# Substitutions in a minibinder against isopentenyl-diphosphate Delta-isomerase

The starting design was a 64-residue minibinder that laid its first helix against bacterial isopentenyl-diphosphate Delta-isomerase.

Target: MDEVILVDAADNAVGAAEKHAAHAAGLLHRAFSVIVLDSAGRMLLQQRARHKYHSGGLWSNTCCSHPRPGEGTEAAAHRRLVEEMGFDCALERVHGFVYRAEVGNDLIEHEYDHVFVGRCDALPRCDPLEVEAWRWIDPHSLMRLVARRPDLFTYWFRRCLVERPQLLAPGTGPG

Starting design: MMTERDREIERRMLEYFAVQFEFVEEELKERGEDSPEGLAAMRARLEAAKNEMRRRFHEWLARR

Binder F23 sat among target L45, W59, R135, I137, L145 and F153, with binder V19 and Y16 packed nearby. Around them, binder glutamates paired with target arginines R50, R135, R144, R148 and R149.

All structures and binding effects here are a prediction model's presumably reasonable estimates, not measurements. Each design was built on and compared with the baseline, the best design so far. Residues belong to the binder unless assigned to the target.

## R12K and K29E

R12K with K29E decreased predicted affinity. R12 had formed a salt bridge with target E132 and rested against target R50 despite their like charges, while K29 lay near target R148. Glutamate at 29 could in principle have relieved repulsion, but the design could not be placed reliably, leaving the cause unresolved.

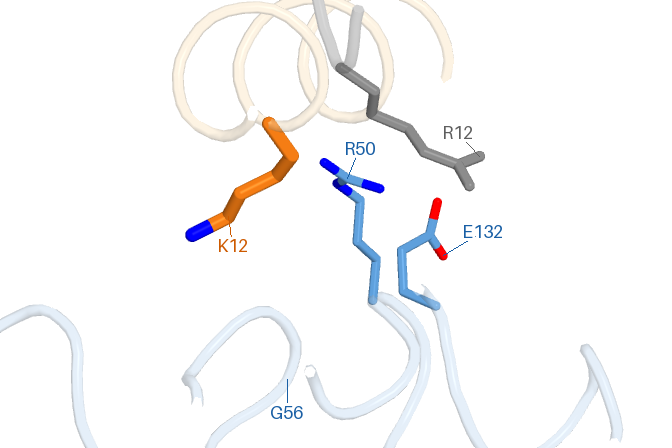
R12K near target R50 and E132, with the old side chain gray, the new one orange and target residues blue. These views use one predicted model apiece and draw its polar contacts as dashes; the text counts only contacts that most of the models share.

## R12K, F23Y and E30D

Predicted affinity fell with R12K, F23Y and E30D. Tyrosine added a hydroxyl where F23 had mostly nonpolar neighbors, and aspartate shortened the side chain that had paired with target R144. Either change, or the lysine, might have been costly; no dependable binding arrangement emerged.

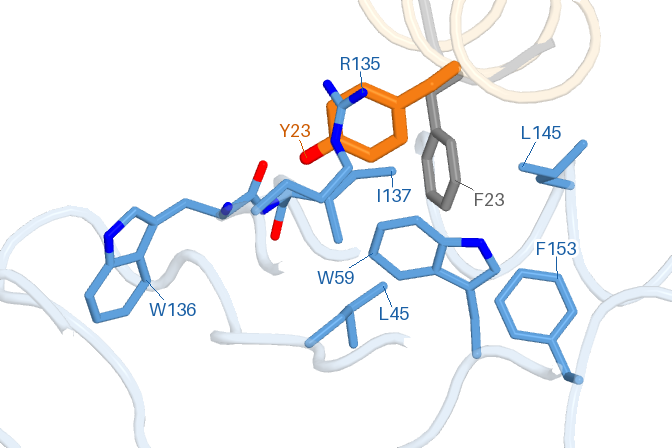
F23Y, overlaid on the earlier pose, among target L45, W59, I137 and F153.

## Q20E and E27D

Combining Q20E and E27D lowered predicted affinity. Both original residues had engaged target R135, Q20 by a hydrogen bond and E27 by a salt bridge. The new contacts were uncertain, but extra negative charge may not have compensated for aspartate's shorter reach.

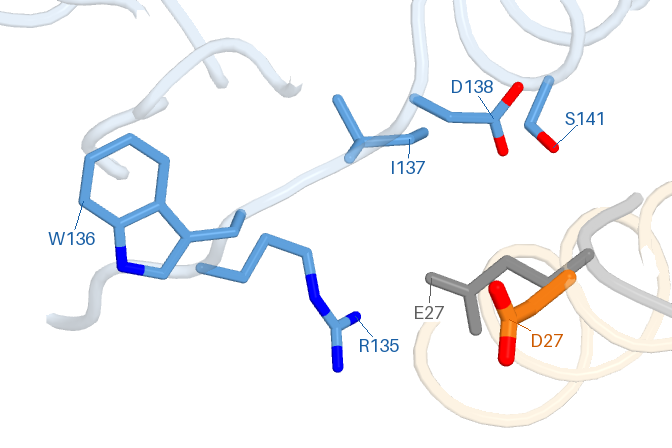
E27D beside target R135, I137 and D138.

## V19L and E30W

V19L and E30W brought a decrease in predicted affinity. V19 had fitted against target W59 and L152, and E30 against target H140 and R144. Both replacements were bulkier, and tryptophan cannot form a salt bridge, so crowding or lost charge pairing was plausible, although the modelled complex was too uncertain to tell.

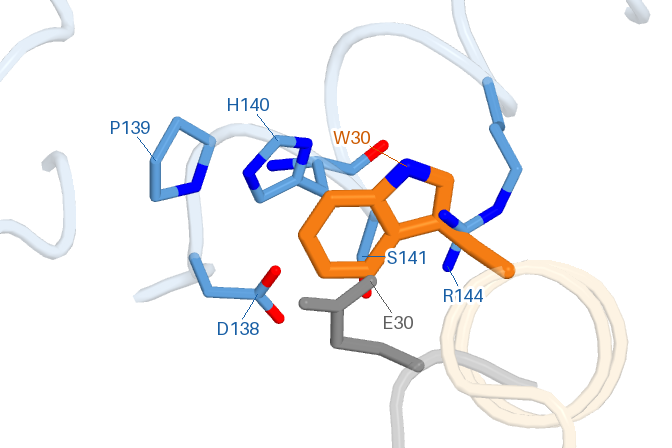
E30W, overlaid on the earlier pose, near target D138, H140 and R144.

## Q20N and F23I

With Q20N and F23I, predicted affinity decreased. The binder's position was poorly defined. Asparagine may have fallen short of target R135, and branched isoleucine may have filled the hydrophobic site less well than the flat ring of F23.

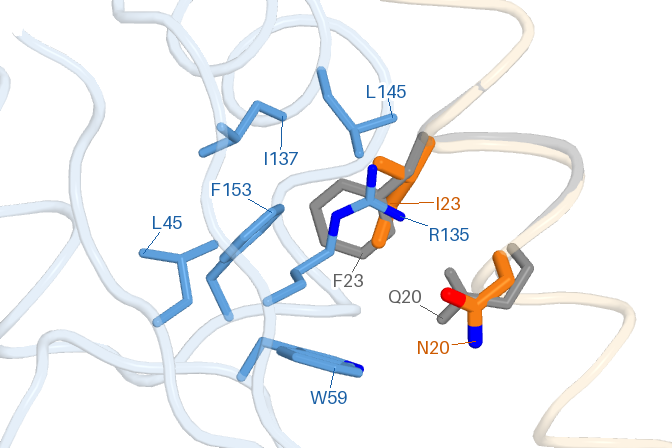
F23I and Q20N, overlaid on the earlier pose, with target W59, R135 and F153.

## E15D and E27N

The E15D and E27N design had lower predicted affinity. The glutamates had formed salt bridges with target R50 and R135, respectively. Shortening both and neutralizing one probably weakened those pairings, though there was no trustworthy pose to check.

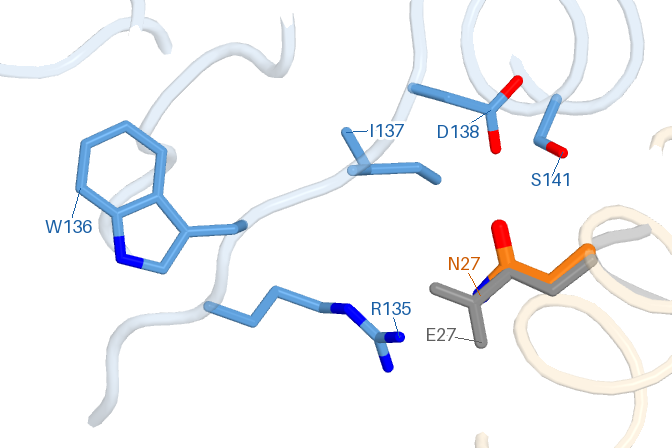
E27N, overlaid on the earlier pose, beside target R135 and D138.

## E22L and E30A

E22L with E30A left predicted affinity about the same, and the baseline was retained. L22 still touched target L145 and R149 but gave up the salt bridges to target R148 and R149. A30 only grazed target S141, losing contact with target H140 and R144 while escaping the like charge of target D138.

Elsewhere, E25 gained a salt bridge to target R148, K29 approached the like-charged target R144, and E26 lost its backbone hydrogen bond to that arginine. Gains and losses may have cancelled.

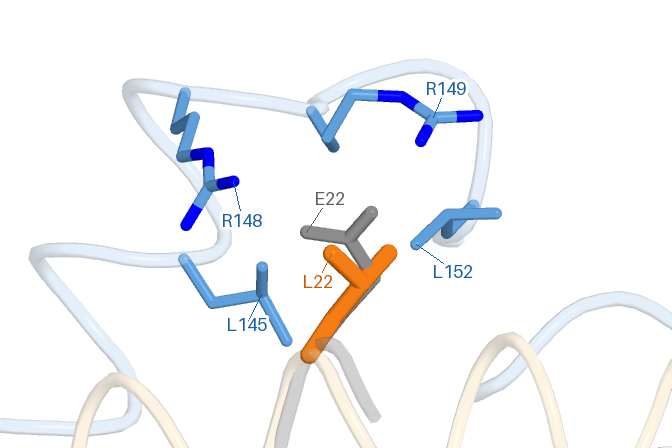
E22L near target L145, R148 and R149.

## V19D, E22W and E26L

Predicted affinity declined on introducing V19D, E22W and E26L. These put a charge where valine had met target W59 and L152, and removed the acids that had paired with target R144, R148 and R149. Either effect could have hurt, and no clear placement was obtained.

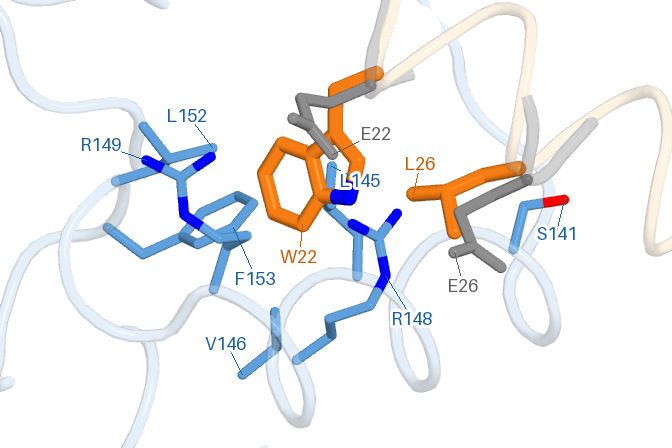
E22W and E26L, overlaid on the earlier pose, near target L145, R148 and R149.

## N51P, W60H and R64Q

N51P, W60H and R64Q greatly increased predicted affinity, and this design became the baseline. None of the original residues, in or just after the second helix, had steadily contacted the target. H60 now lay against target P128 and E132 and hydrogen-bonded to the backbone of target V131 and E132. Q64 hydrogen-bonded to target E132 and to the backbone of target P128. R63 also settled against that proline, and E30 gained a hydrogen bond to target H140.

Exposed loop backbone offers partners for polar side chains, so this added patch plausibly explained the gain. P51 made no steady contact, but proline can bend a helix, and its contribution could not be separated.

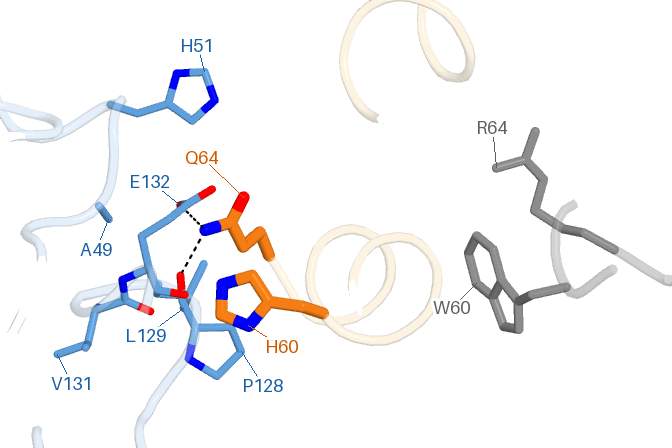
W60H and R64Q near target P128, V131 and E132, with the old binder overlaid on the new pose.

## E8D and A44R

Predicted affinity rose with E8D and A44R, and both were carried forward. Neither position touched the target consistently before or after, so the contacts did not explain the increase.

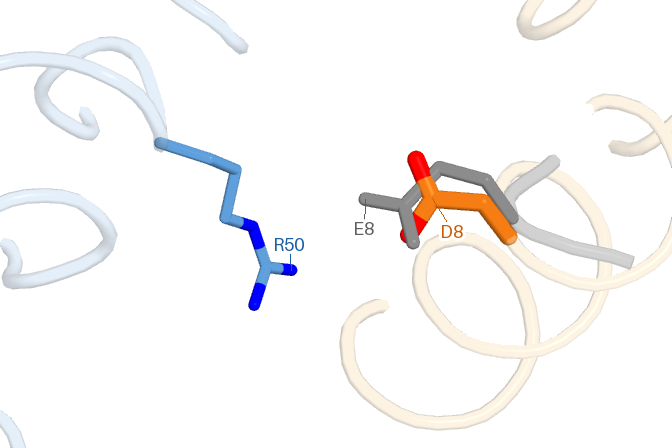
E8D with target R50.

## D8E and M13F

The reversion D8E, together with M13F, produced a large increase in predicted affinity and a new baseline. Neither position held a steady target contact in either design. However, F57 now leaned on target E132, while R63 came near the like-charged target R125. F13 might have altered packing between the helices, but it was not tested alone.

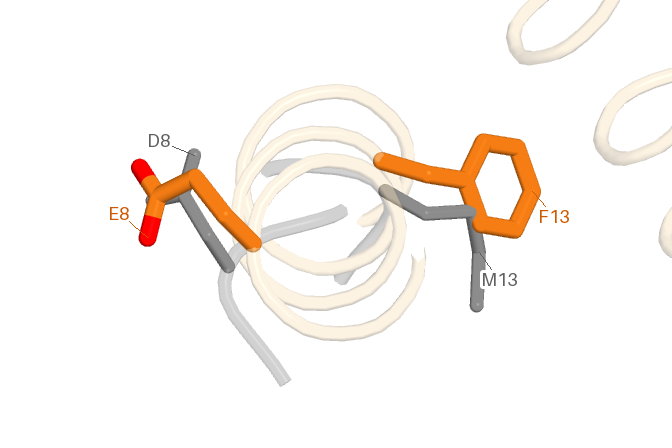
D8E and M13F, with no target residue close enough to draw.

## R12Q, F23L and E26Y

Predicted affinity dropped sharply with R12Q, F23L and E26Y. They removed the charge paired with target E132, the central aromatic ring, and the acid bridging target R144 and R148. With no reliable placement, the loss could not be apportioned.

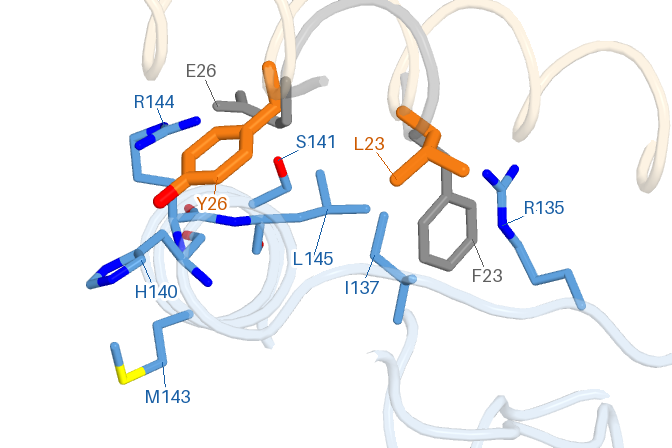
F23L and E26Y, overlaid on the earlier pose, near target I137, R144 and L145.

## E15D and E26L

E15D and E26L caused a large decrease in predicted affinity. D15 scarcely reached target R50, the former salt-bridge partner of E15. L26 preserved packing against target S141, R144 and L145 but lacked the salt bridges and backbone hydrogen bonds of E26. Packing of F23 against target W59 and of E22 against target R149 also disappeared. Nonpolar contact apparently could not replace the lost polar interactions.

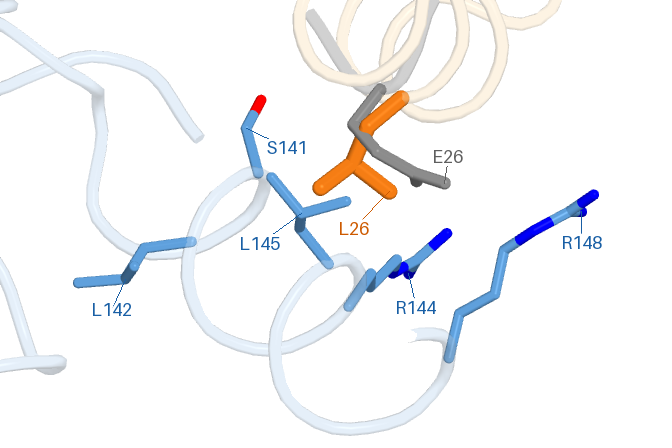
E26L among target S141, R144, L145 and R148.

## E22F, E26D and L61M

For E22F, E26D and L61M, predicted affinity was much lower. F22 touched target R149 but could form no salt bridges. D26 still paired with target R148 yet lost target S141 and R144, suggesting that length mattered as well as charge. M61 only brushed target P128 and E132, whereas leucine had packed against the latter, and E27 no longer rested on target I137.

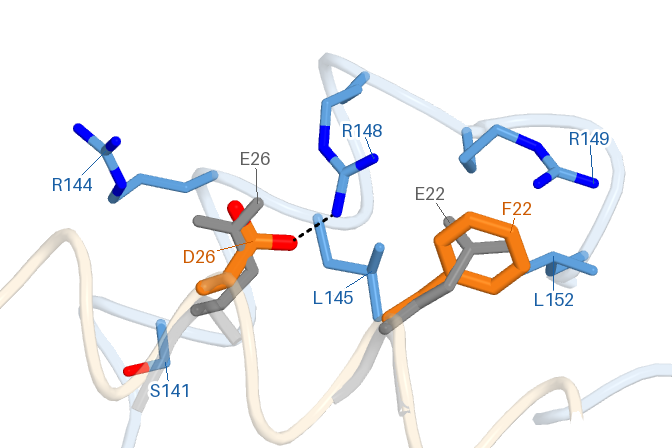
E26D and E22F near target R144, R148 and R149.

## F23M and E30R

F23M plus E30R strongly decreased predicted affinity. Flexible methionine replaced the ring in the hydrophobic site, and arginine reversed a charge that had paired with target R144. Poorer packing and repulsion were both possible, but the binding geometry remained uncertain.

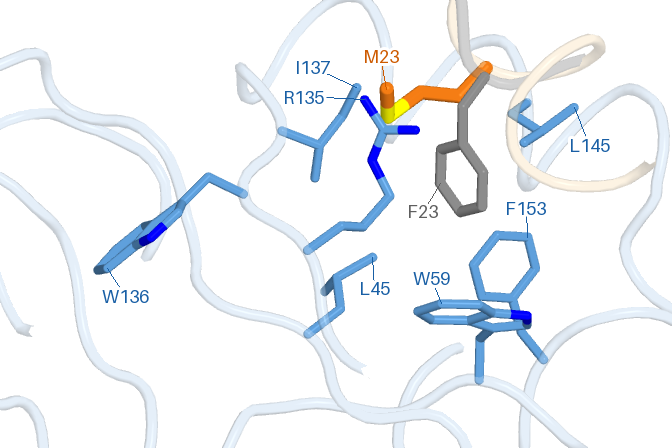
F23M, overlaid on the earlier pose, among target L45, W59, I137 and F153.

## R12E, E26Q and E30R

A steep fall in predicted affinity followed R12E, E26Q and E30R. The binder sat differently: position 12 left target R50 and E132 for target H140 and R144, while Q26 and R30 had no steady contacts. The redistributed charges probably no longer matched the original site.

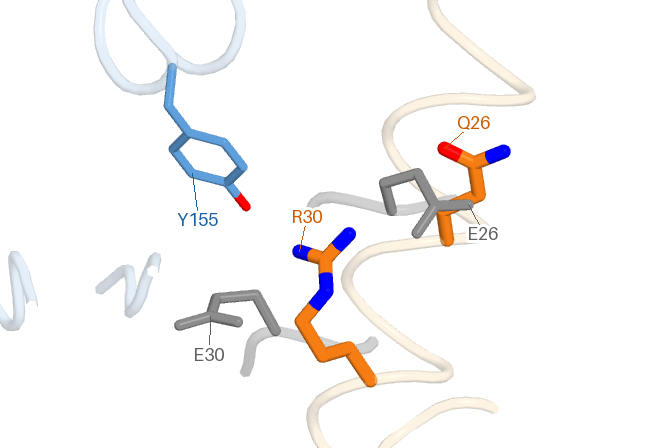
E26Q and E30R with target Y155, the old binder overlaid on the new pose.

## The design with M13F, A44R, N51P, W60H and R64Q

The best design was the baseline established by D8E and M13F. It had a confidently modelled interface and far higher predicted affinity than the start.

Final design: MMTERDREIERRFLEYFAVQFEFVEEELKERGEDSPEGLAAMRRRLEAAKPEMRRRFHEHLARQ

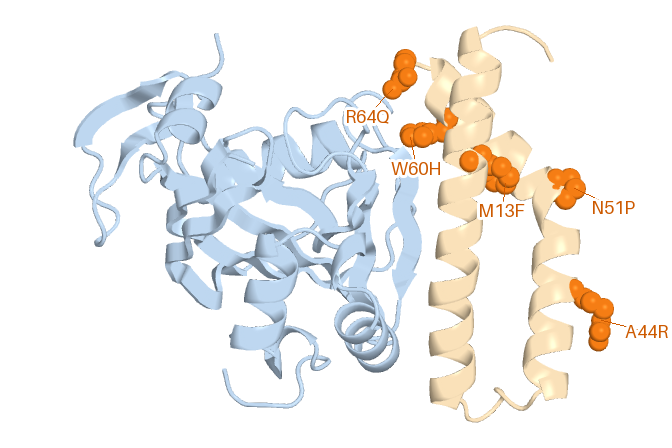
The final complex, with the target pale blue, the binder pale orange and side chains that differ from the start as orange spheres.

Substitutions were always combined, so preferences at single positions remain inferences. The predictions favored phenylalanine at 23 and valine at 19 against the hydrophobic site around target W59. Around these, they favored glutamates at 15, 26 and 27 to reach target arginines, glutamine at 20 for target R135, and arginine at 12 for target E132. Positions 22 and 30 tolerated leucine and alanine together.

They also favored a second patch on target residues 126 to 132, with hydrogen-bonding side chains at 60 and 64 and packing from F57, L61 and R63. F13, R44 and P51 accompanied gains without steady target contacts. The predictions argued against designs that replaced the central phenylalanine, put a charge at 19, or shortened or neutralized the glutamates at 15, 26 and 27.